# Fitting an antibody Fv to a bacterial SnoaL-like domain-containing protein

This site on a bacterial SnoaL-like domain-containing protein posed a problem of mixed chemistry. Aromatic and aliphatic side chains lay among glycines and charged groups, so a binder had to cover nonpolar surface without stranding charges away from water. All structures and binding outcomes here were computed predictions, and none came from an assay.

Target: MSAAANKALVLAFYQQAFNDGRPEQAAVHLGTTYTQHNPGAPDGAEGFIGYVHWLRGQFPELHLDIKRAIAEDDLVVTHSNLHLKPGDLGMAVADLWRVADDKIVEHWDVVQEVPEKSSNDNTMF

Starting Fv: VH: EVQLVQSGAEVKKPGESLKISCKGSGYGSALLLVGWVRQMPGKGLEWMGIIALALSVTRYSPSFQGQVTISADKSITTAYLQWSSLKASDTAMYYCARPQFSGNGYTIYWGQGTLVTVSS VL: DIVMTQTPLSSPVTLGQPASISCRSSQSLTTESGFHFLSWLQQRPGQPPRLLIYKEPPRQSGVPDRFSGSGAGTDFTLKISRVEAEDVGVYYCMQTLQVPYTFGGGTKVEIK

Predicted starting complex, target first:
């Protein structure tokens, strides 16, 4: 698949799982293996589904605001603001997704809270 | 390994304020959650609410909304449960709990409990 | 709120004999993928609650094989195949599907 097709796959998957609250539907896009590098979440499609339900069960108004995405070769990077409830400052999330055979097979992330104070006049987005 | 250490037992009078603490140790998951659970003498468990420490985002049980304040100091990985004006009916054991989704599925780490006694 | 109904309230048991605890929820705790958002807690006398086992796998670390969970939807069961003296305490079911999280009323297991 092209890098552009990989990017579209990841964006649809992330939207379906987090914003639409349909992680089972989104998980059809995960490969037979799905290797998770976030220490707070388990491997595999069932682990992903459970994690999303667990998070949405605690924060049913969460919203993932995907700011941008880039893709090259088999990797997609997303840059997002994860809001746990309306009006919060959110968490800045950088995700790396690896795509193989039209399936998402591997994930890494870096997550940082959005601070109340900044040394500049810009957002983290 | 996650450990939760709560502040010591408190004996208070009605109308007094109180803030009890729950200090976590262990991992640096960016989404660190701490919940509070009440157990009245001889009674079962009641979920009071939860806080995501990094964002100070809270969710309260409807029964406890407006009755207590849940807060955090993320620099020392500490969550707080606070009353502005205690009532005798607040006499209970209070537990903090950290729910976590891990490779073994769902788990919960518990603090040792803080006994709060409110008497005239 | 999801109501959790737990039976029996008390389960006096002879050492080495089985115990069975039931929990019913007011709505399904099972996702369409079969994930169950029900947990079992044990509270020994004078101690905080601890998470026991829910349905396989994996079992929580340090929980003996004699504890097993089963069920789906609105009906769940915790079984202790052979009760030991250390199993004395109160057992709670807890739903973690949605806030507010809710508990069953508890079942006291004691040796008769």
């Amino acid at each position: 698949m092209s890098a552009a097709a990989n990017k579209a796959l990841v964006l649809a998957f992330y939207q379906q799982a987090f914003n639409d609250g349909r992680p089972e539907q989104a998980a059809v896009h995960l490969g037979t293996t799905y290797t998770q590098h976030n220490p707070g979440a388990p491997d595999g499609a069932e682990g992903f589904i459970g994690y999303v339900h667990w998070l949405r069960g605690q924060f049913p108004e969460l919203h993932l605001d995907i700011k941008r995405a880039i893709a090259e070769d088999d990797l997609v990077v997303t840059h997002s603001n994860l809001h746990l409830k309306p009006g919060d400052l959110g968490m800045a999330v950088a995700d790396l997704w690896r795509v193989a055979d039209d399936k998402i097979v591997e994930h890494w992330d870096v997550v940082q809270e959005v601070p109340e104070k900044s040394s500049n006049d810009n957002t983290m987005f | 390994e996650v450990q939760l250490v709560q502040s010591g037992a408190e004996v208070k009078k009605p109308g007094e304020s109180l803030k009890i603490s729950c200090k976590g140790s262990g991992y640096g998951s960016a989404l660190l959650l701490v919940g509070w659970v009440r157990q009245m003498p001889g009674k079962g468990l009641e979920w009071m609410g939860i806080i995501a420490l990094a964002l100070s985002v809270t969710r309260y049980s409807p029964s406890f909304q407006g009755q207590v304040t849940i807060s955090a100091d993320k620099s020392i990985t500490t969550a707080y449960l606070q009353w502005s004006s205690l009532k005798a009916s607040d006499t209970a054991m209070y537990y903090c709990a950290r729910p976590q989704f891990s490779g073994n599925g769902y788990t919960i780490y518990w603090g040792q409990g803080t006994l709060v006694t409110v008497s005239s | 709120d999801i109501v959790m109904t737990q039976t029996p309230l008390s389960s006096p048991v002879t050492l080495g004999q089985p115990a069975s605890i039931s929990c019913r929820s007011s709505q399904s705790l099972t996702t369409e993928s079969g994930f169950h958002f029900l947990s079992w807690l044990q509270q020994r006398p004078g101690q905080p609650p601890r998470l026991l086992i829910y349905k396989e796998p994996p079992r929580q670390s340090g929980v003996p094989d004699r504890f097993s969970g089963s069920g789906a939807g609105t009906d769940f069961t915790l079984k202790i195949s052979r009760v030991e003296a250390e199993d004395v305490g109160v057992y709670y079911c807890m739903q973690t599907l949605q806030v507010p999280y809710t508990f069953g009323g508890g079942t006291k297991v004691e040796i008769k």

Binder residues are marked VH (heavy chain) or VL (light chain), numbered sequentially along each chain. Each variant was built on the current lead, initially the starting Fv, and compared with it.

## CDR-L3 and the loops around target Gln58 and Phe59

VL Val99→Ala shortened a CDR-L3 residue that rested against target Gln58 and shared a backbone hydrogen bond with target Gly57. The predicted consequence was strengthened binding, and this variant became the current lead. Alanine kept both contacts, suggesting that valine's extra bulk was unnecessary. Elsewhere, VH Thr58 gained a backbone hydrogen bond to target Lys85, while VH Arg59 left target Phe59.

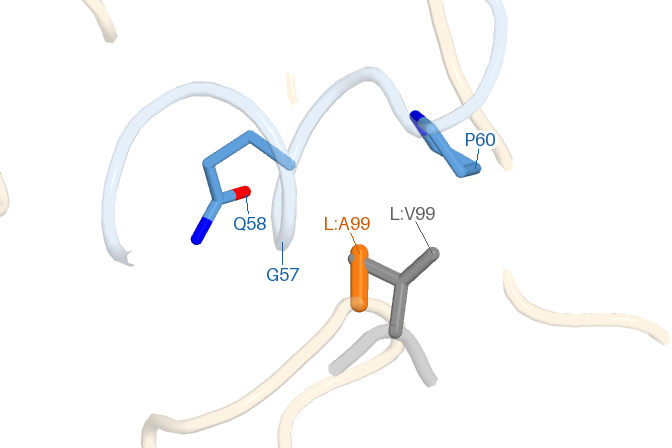
VL Val99→Ala, with the old side chain gray, the new one orange, and target Gly57, Gln58 and Pro60 blue. Dashes in these pictures mark polar contacts in a single prediction; the text goes by what most predictions agree on, which may be fewer bonds.

VH Ala54→Gly removed a methyl group from a CDR-H2 residue that grazed target Glu113. Modeling suggested that the binder retained its affinity, and the swap was not kept. Glycine made the same marginal contact, so the methyl probably contributed little.

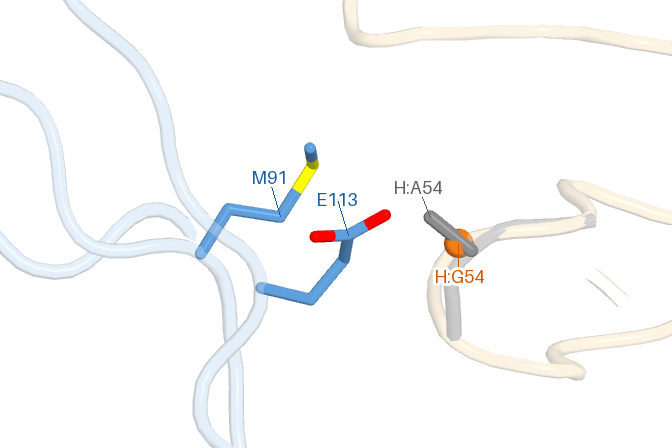
VH Ala54→Gly with target Met91 and Glu113.

VH Leu33→Ala trimmed a CDR-H1 side chain lying against target Trp54, Gln58 and Phe59. Binding was predicted to weaken relative to the current lead. Alanine only brushed target Gln58, and VL Tyr101 lost its hold on that residue. New contacts from VH Ala52 and VH Ala54 apparently could not replace leucine's cover of the two aromatic rings.

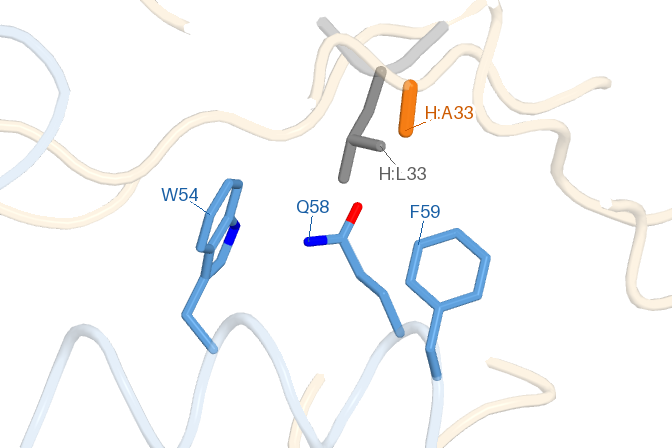
VH Leu33→Ala with target Trp54, Gln58 and Phe59.

VL Phe37→Leu + VL Ala99→Leu changed both a CDR-L1 ring touching target His53 and the alanine at target Gly57 and Gln58. The model suggested that the pair left affinity lower than before. Both leucines made only glancing contacts, and the backbone bond to target Gly57 disappeared. Either the missing ring or the added CDR-L3 bulk could have been responsible.

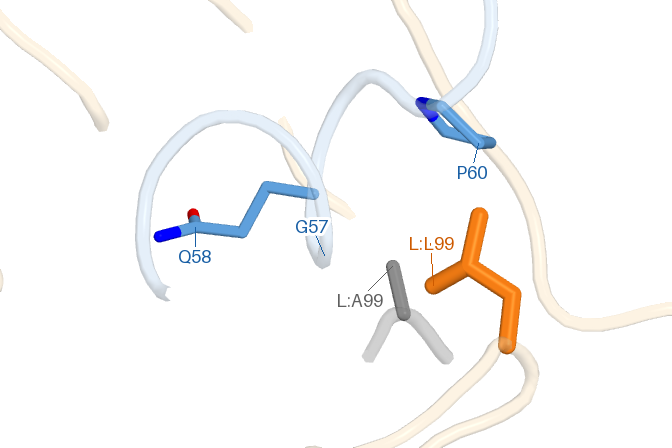
VL Ala99→Leu with target Gly57, Gln58 and Pro60.

## CDR-H2 beside target Lys85 and Asp88

VH Val57→Lys put a long, charged side chain where valine nestled against target Phe59, Lys85 and Asp88. The computed consequence was greatly weakened binding. The model could not place this variant reliably, leaving no contacts to interpret.

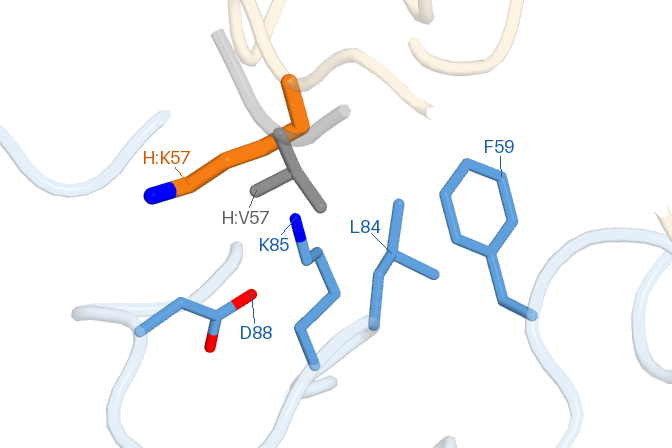
VH Val57→Lys with target Phe59, Leu84, Lys85 and Asp88.

VH Val57→His offered the same three target neighbors a polar ring. Modeling suggested that the binder lost a great deal of affinity. Histidine still met target Lys85 and Asp88 but missed target Phe59, and VL Ser33 lost its hydrogen bonds to target Glu24. Together, the two swaps implied a preference for a compact, nonpolar residue, despite the nearby charges.

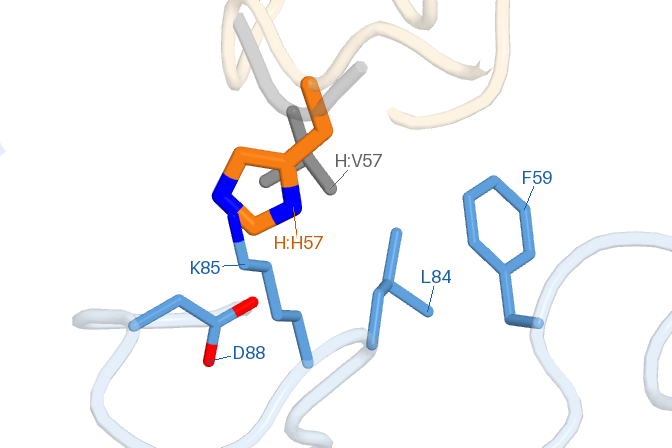
VH Val57→His with target Phe59, Leu84, Lys85 and Asp88.

## The light-chain rim and CDR-H3

VL Gln98→Asn shortened a CDR-L3 residue that skimmed target Gly57. Predicted binding was essentially unchanged, so the current lead stood. Asparagine stayed just as peripheral, which probably explained the tolerance, although some CDR-L1 contacts shifted.

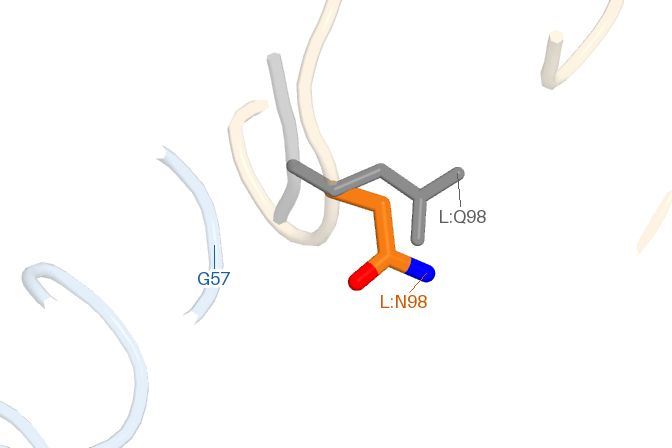
VL Gln98→Asn with target Gly57.

VL Glu32→Thr removed a CDR-L1 acid that lay against target Glu24, with the like charges close together. The model put affinity lower than before. Threonine found no lasting contact, and VL Ser33 lost its backbone bond to target Glu24 and its packing against target Ile49. Glutamate may have helped seat the loop enough to outweigh the repulsion.

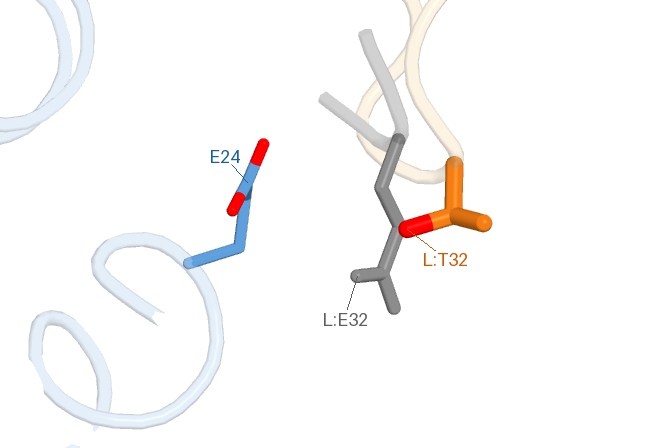
VL Glu32→Thr with target Glu24.

VH Ser102→Met lengthened a CDR-H3 residue at the fringe of target Pro42. The predicted consequence was preserved binding, and serine stayed. Methionine engaged the proline no more closely, so it likely buried little extra surface. VL Ser33 lost its hydrogen bonds to target Glu24, here without evident cost.

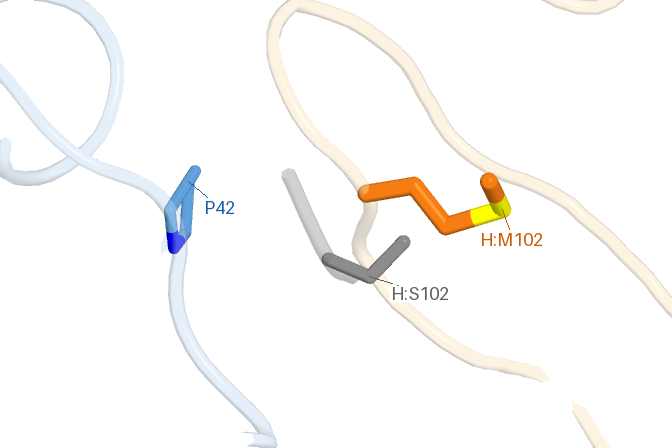
VH Ser102→Met with target Pro42.

VL Phe35→Leu replaced a CDR-L1 ring lying on target Glu46, Ile49 and Gly50. Modeling suggested that the binder gained affinity, and the variant became the current lead. Leucine kept the first two contacts but gave up target Gly50, and VL Ser33 lost its backbone bond to target Glu24. A smaller aliphatic group may have suited this helix better, but the contacts did not explain the gain.

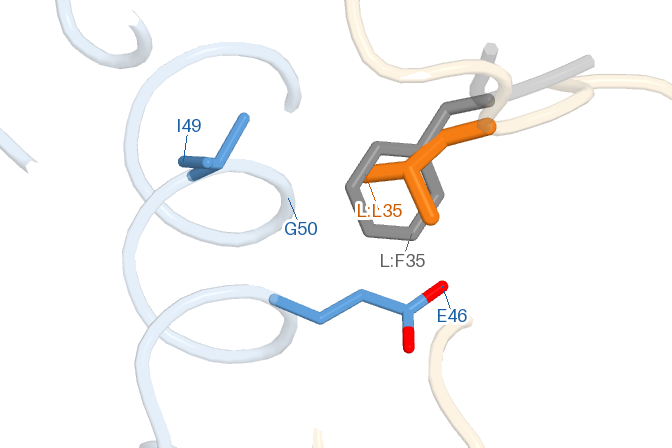
VL Phe35→Leu with target Glu46, Ile49 and Gly50.

## CDR-H2 near the target strands, and VL along the helix

VH Ala54→Asn added an amide where alanine now sat against target Glu113. The computed binding call was unchanged relative to the current lead, which was retained. Asparagine scarcely reached the glutamate, and VH Leu55 slipped off target Gly90, suggesting that neither contact mattered much.

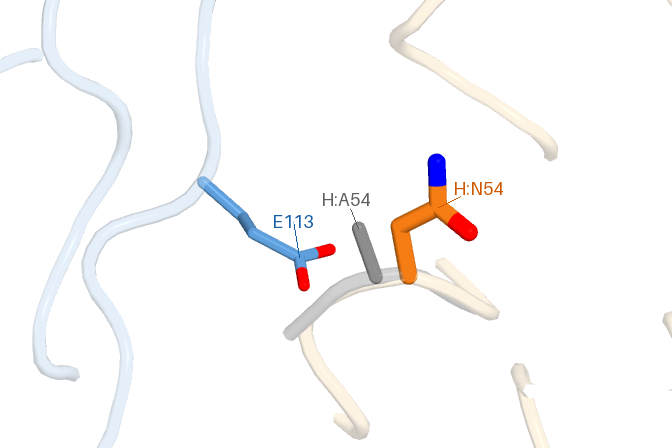
VH Ala54→Asn with target Glu113.

VH Ala52→Gln extended a CDR-H2 residue only just within reach of target Phe59 and Leu84. The model left affinity about where it was, and the swap was dropped. Glutamine settled against target Leu84, but the cost of shielding its amide from water may have offset that contact.

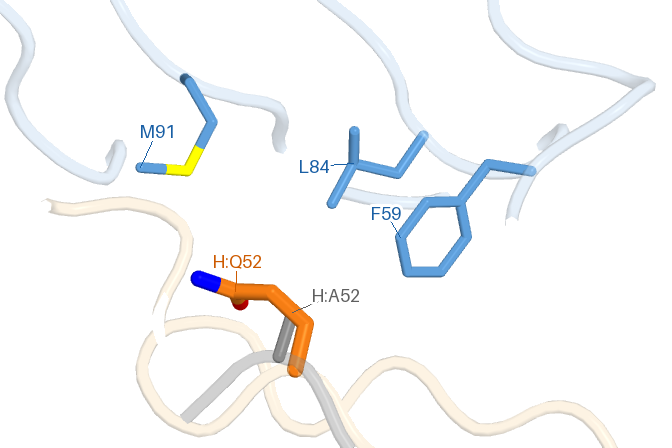
VH Ala52→Gln with target Phe59, Leu84 and Met91.

VL Leu35→Ile moved the branch point of the side chain touching target Glu46 and Ile49. The expected consequence was preserved binding, and leucine remained. Isoleucine held both contacts, so size and aliphatic character seemed to matter more than exact shape.

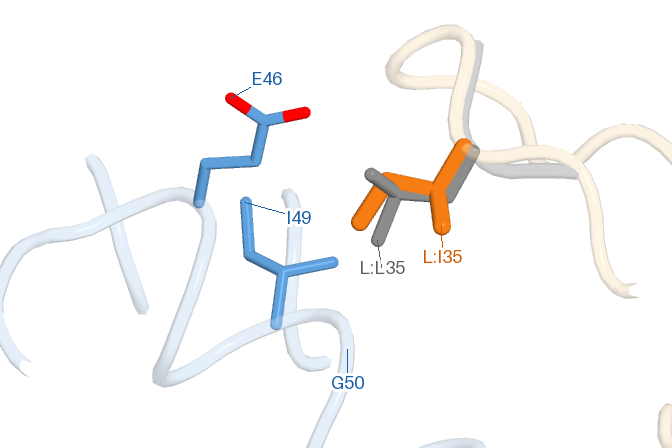
VL Leu35→Ile with target Glu46, Ile49 and Gly50.

VH Leu55→Lys + VL Phe37→Met replaced a leucine on target Leu84, Gly90 and Met91, and a ring then spanning target Gly50, His53 and Trp54. Modeling suggested a large loss of affinity. Lysine left the nonpolar patch and hydrogen-bonded to the backbone of target Val114, while methionine kept only target His53. Lost packing in both places was the likely cause, though their shares could not be separated.

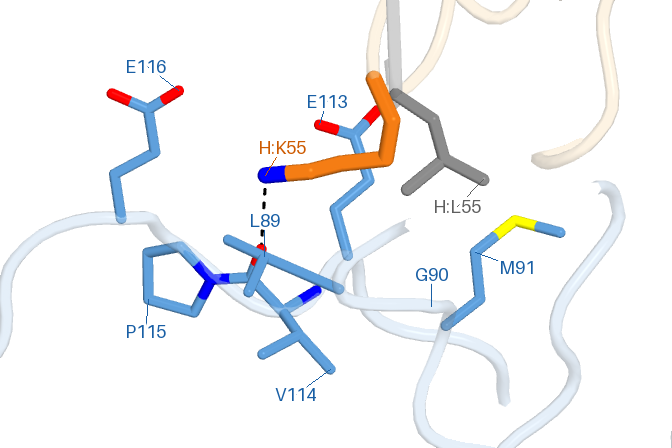
VH Leu55→Lys with nearby target residues, including Gly90, Met91, Glu113 and Val114.

VH Leu55→Thr + VL Thr31→Val changed that same leucine along with a CDR-L1 threonine touching target His53. Predicted binding improved, and both swaps entered the current lead. VH Thr55 kept only target Met91, VL Val31 stayed on target His53, and VL Glu32 and VL Ser33 gained backbone hydrogen bonds to target Glu24. A better-seated CDR-L1 was a plausible reason, but neither swap was tested alone.

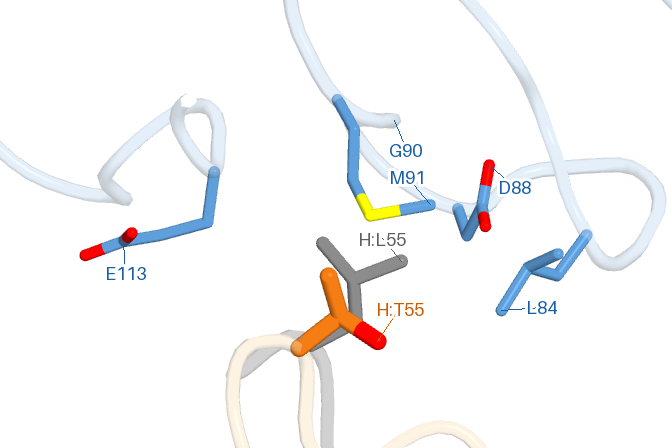
VH Leu55→Thr with target Leu84, Asp88, Gly90, Met91 and Glu113.

VH Ala54→Asn + VL Gln98→Lys altered residues in faint contact with target Glu113 and Gly57, respectively. The model suggested that affinity stayed about level, and neither swap was kept. Asparagine now lay against target Glu113, while lysine remained at the margin. Neither gained a hydrogen bond or salt bridge, consistent with both positions being permissive.

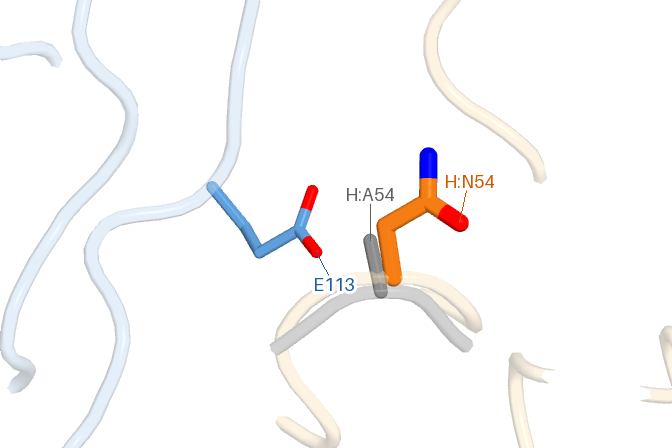
VH Ala54→Asn beside target Glu113.

## The whole interface

The best design carried VH Leu55→Thr + VL Thr31→Val + VL Phe35→Leu + VL Val99→Ala. It was predicted to bind far better than the starting Fv, with a confidently modeled interface.

Final Fv: VH: EVQLVQSGAEVKKPGESLKISCKGSGYGSALLLVGWVRQMPGKGLEWMGIIALATSVTRYSPSFQGQVTISADKSITTAYLQWSSLKASDTAMYYCARPQFSGNGYTIYWGQGTLVTVSS VL: DIVMTQTPLSSPVTLGQPASISCRSSQSLTVESGLHFLSWLQQRPGQPPRLLIYKEPPRQSGVPDRFSGSGAGTDFTLKISRVEAEDVGVYYCMQTLQAPYTFGGGTKVEIK

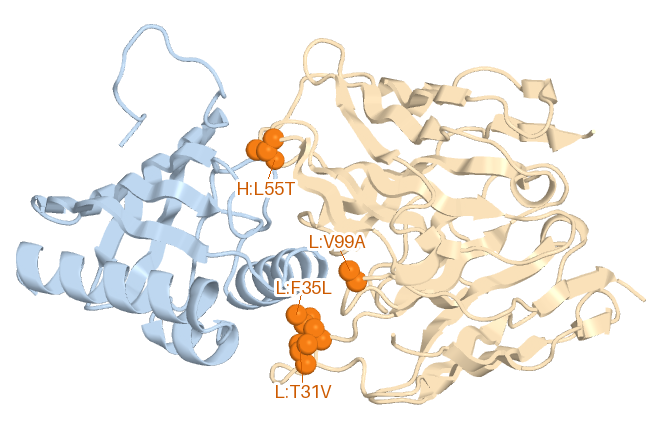
The final complex, with the target pale blue, the binder pale orange, and side chains that differ from the start as orange spheres.

The predictions favored nonpolar cover over the target's aromatic patch: a leucine-sized side chain at VH 33 against target Trp54 and Phe59, and compact valine at VH 57. VH Phe101 and VH Tyr106 also met target Trp54, and salt bridges joined VH Lys74 to target Glu113 and VL Lys55 to target Glu46, though none of these was varied.

Along the helix, the models preferred leucine or isoleucine at VL 35 and small alanine at VL 99, with its backbone bond to target Gly57 intact. Support for phenylalanine at VL 37, valine at VL 31 and threonine at VH 55 came only from paired swaps. VH 52, VH 54, VH 102 and VL 98 tolerated the changes tried but offered no predicted gain.

The predictions argued against shrinking VH Leu33 to alanine, putting a larger polar residue at VH 57, or combining lysine at VH 55 with loss of the ring at VL 37. They also favored keeping VL Glu32 over threonine, even beside a like charge.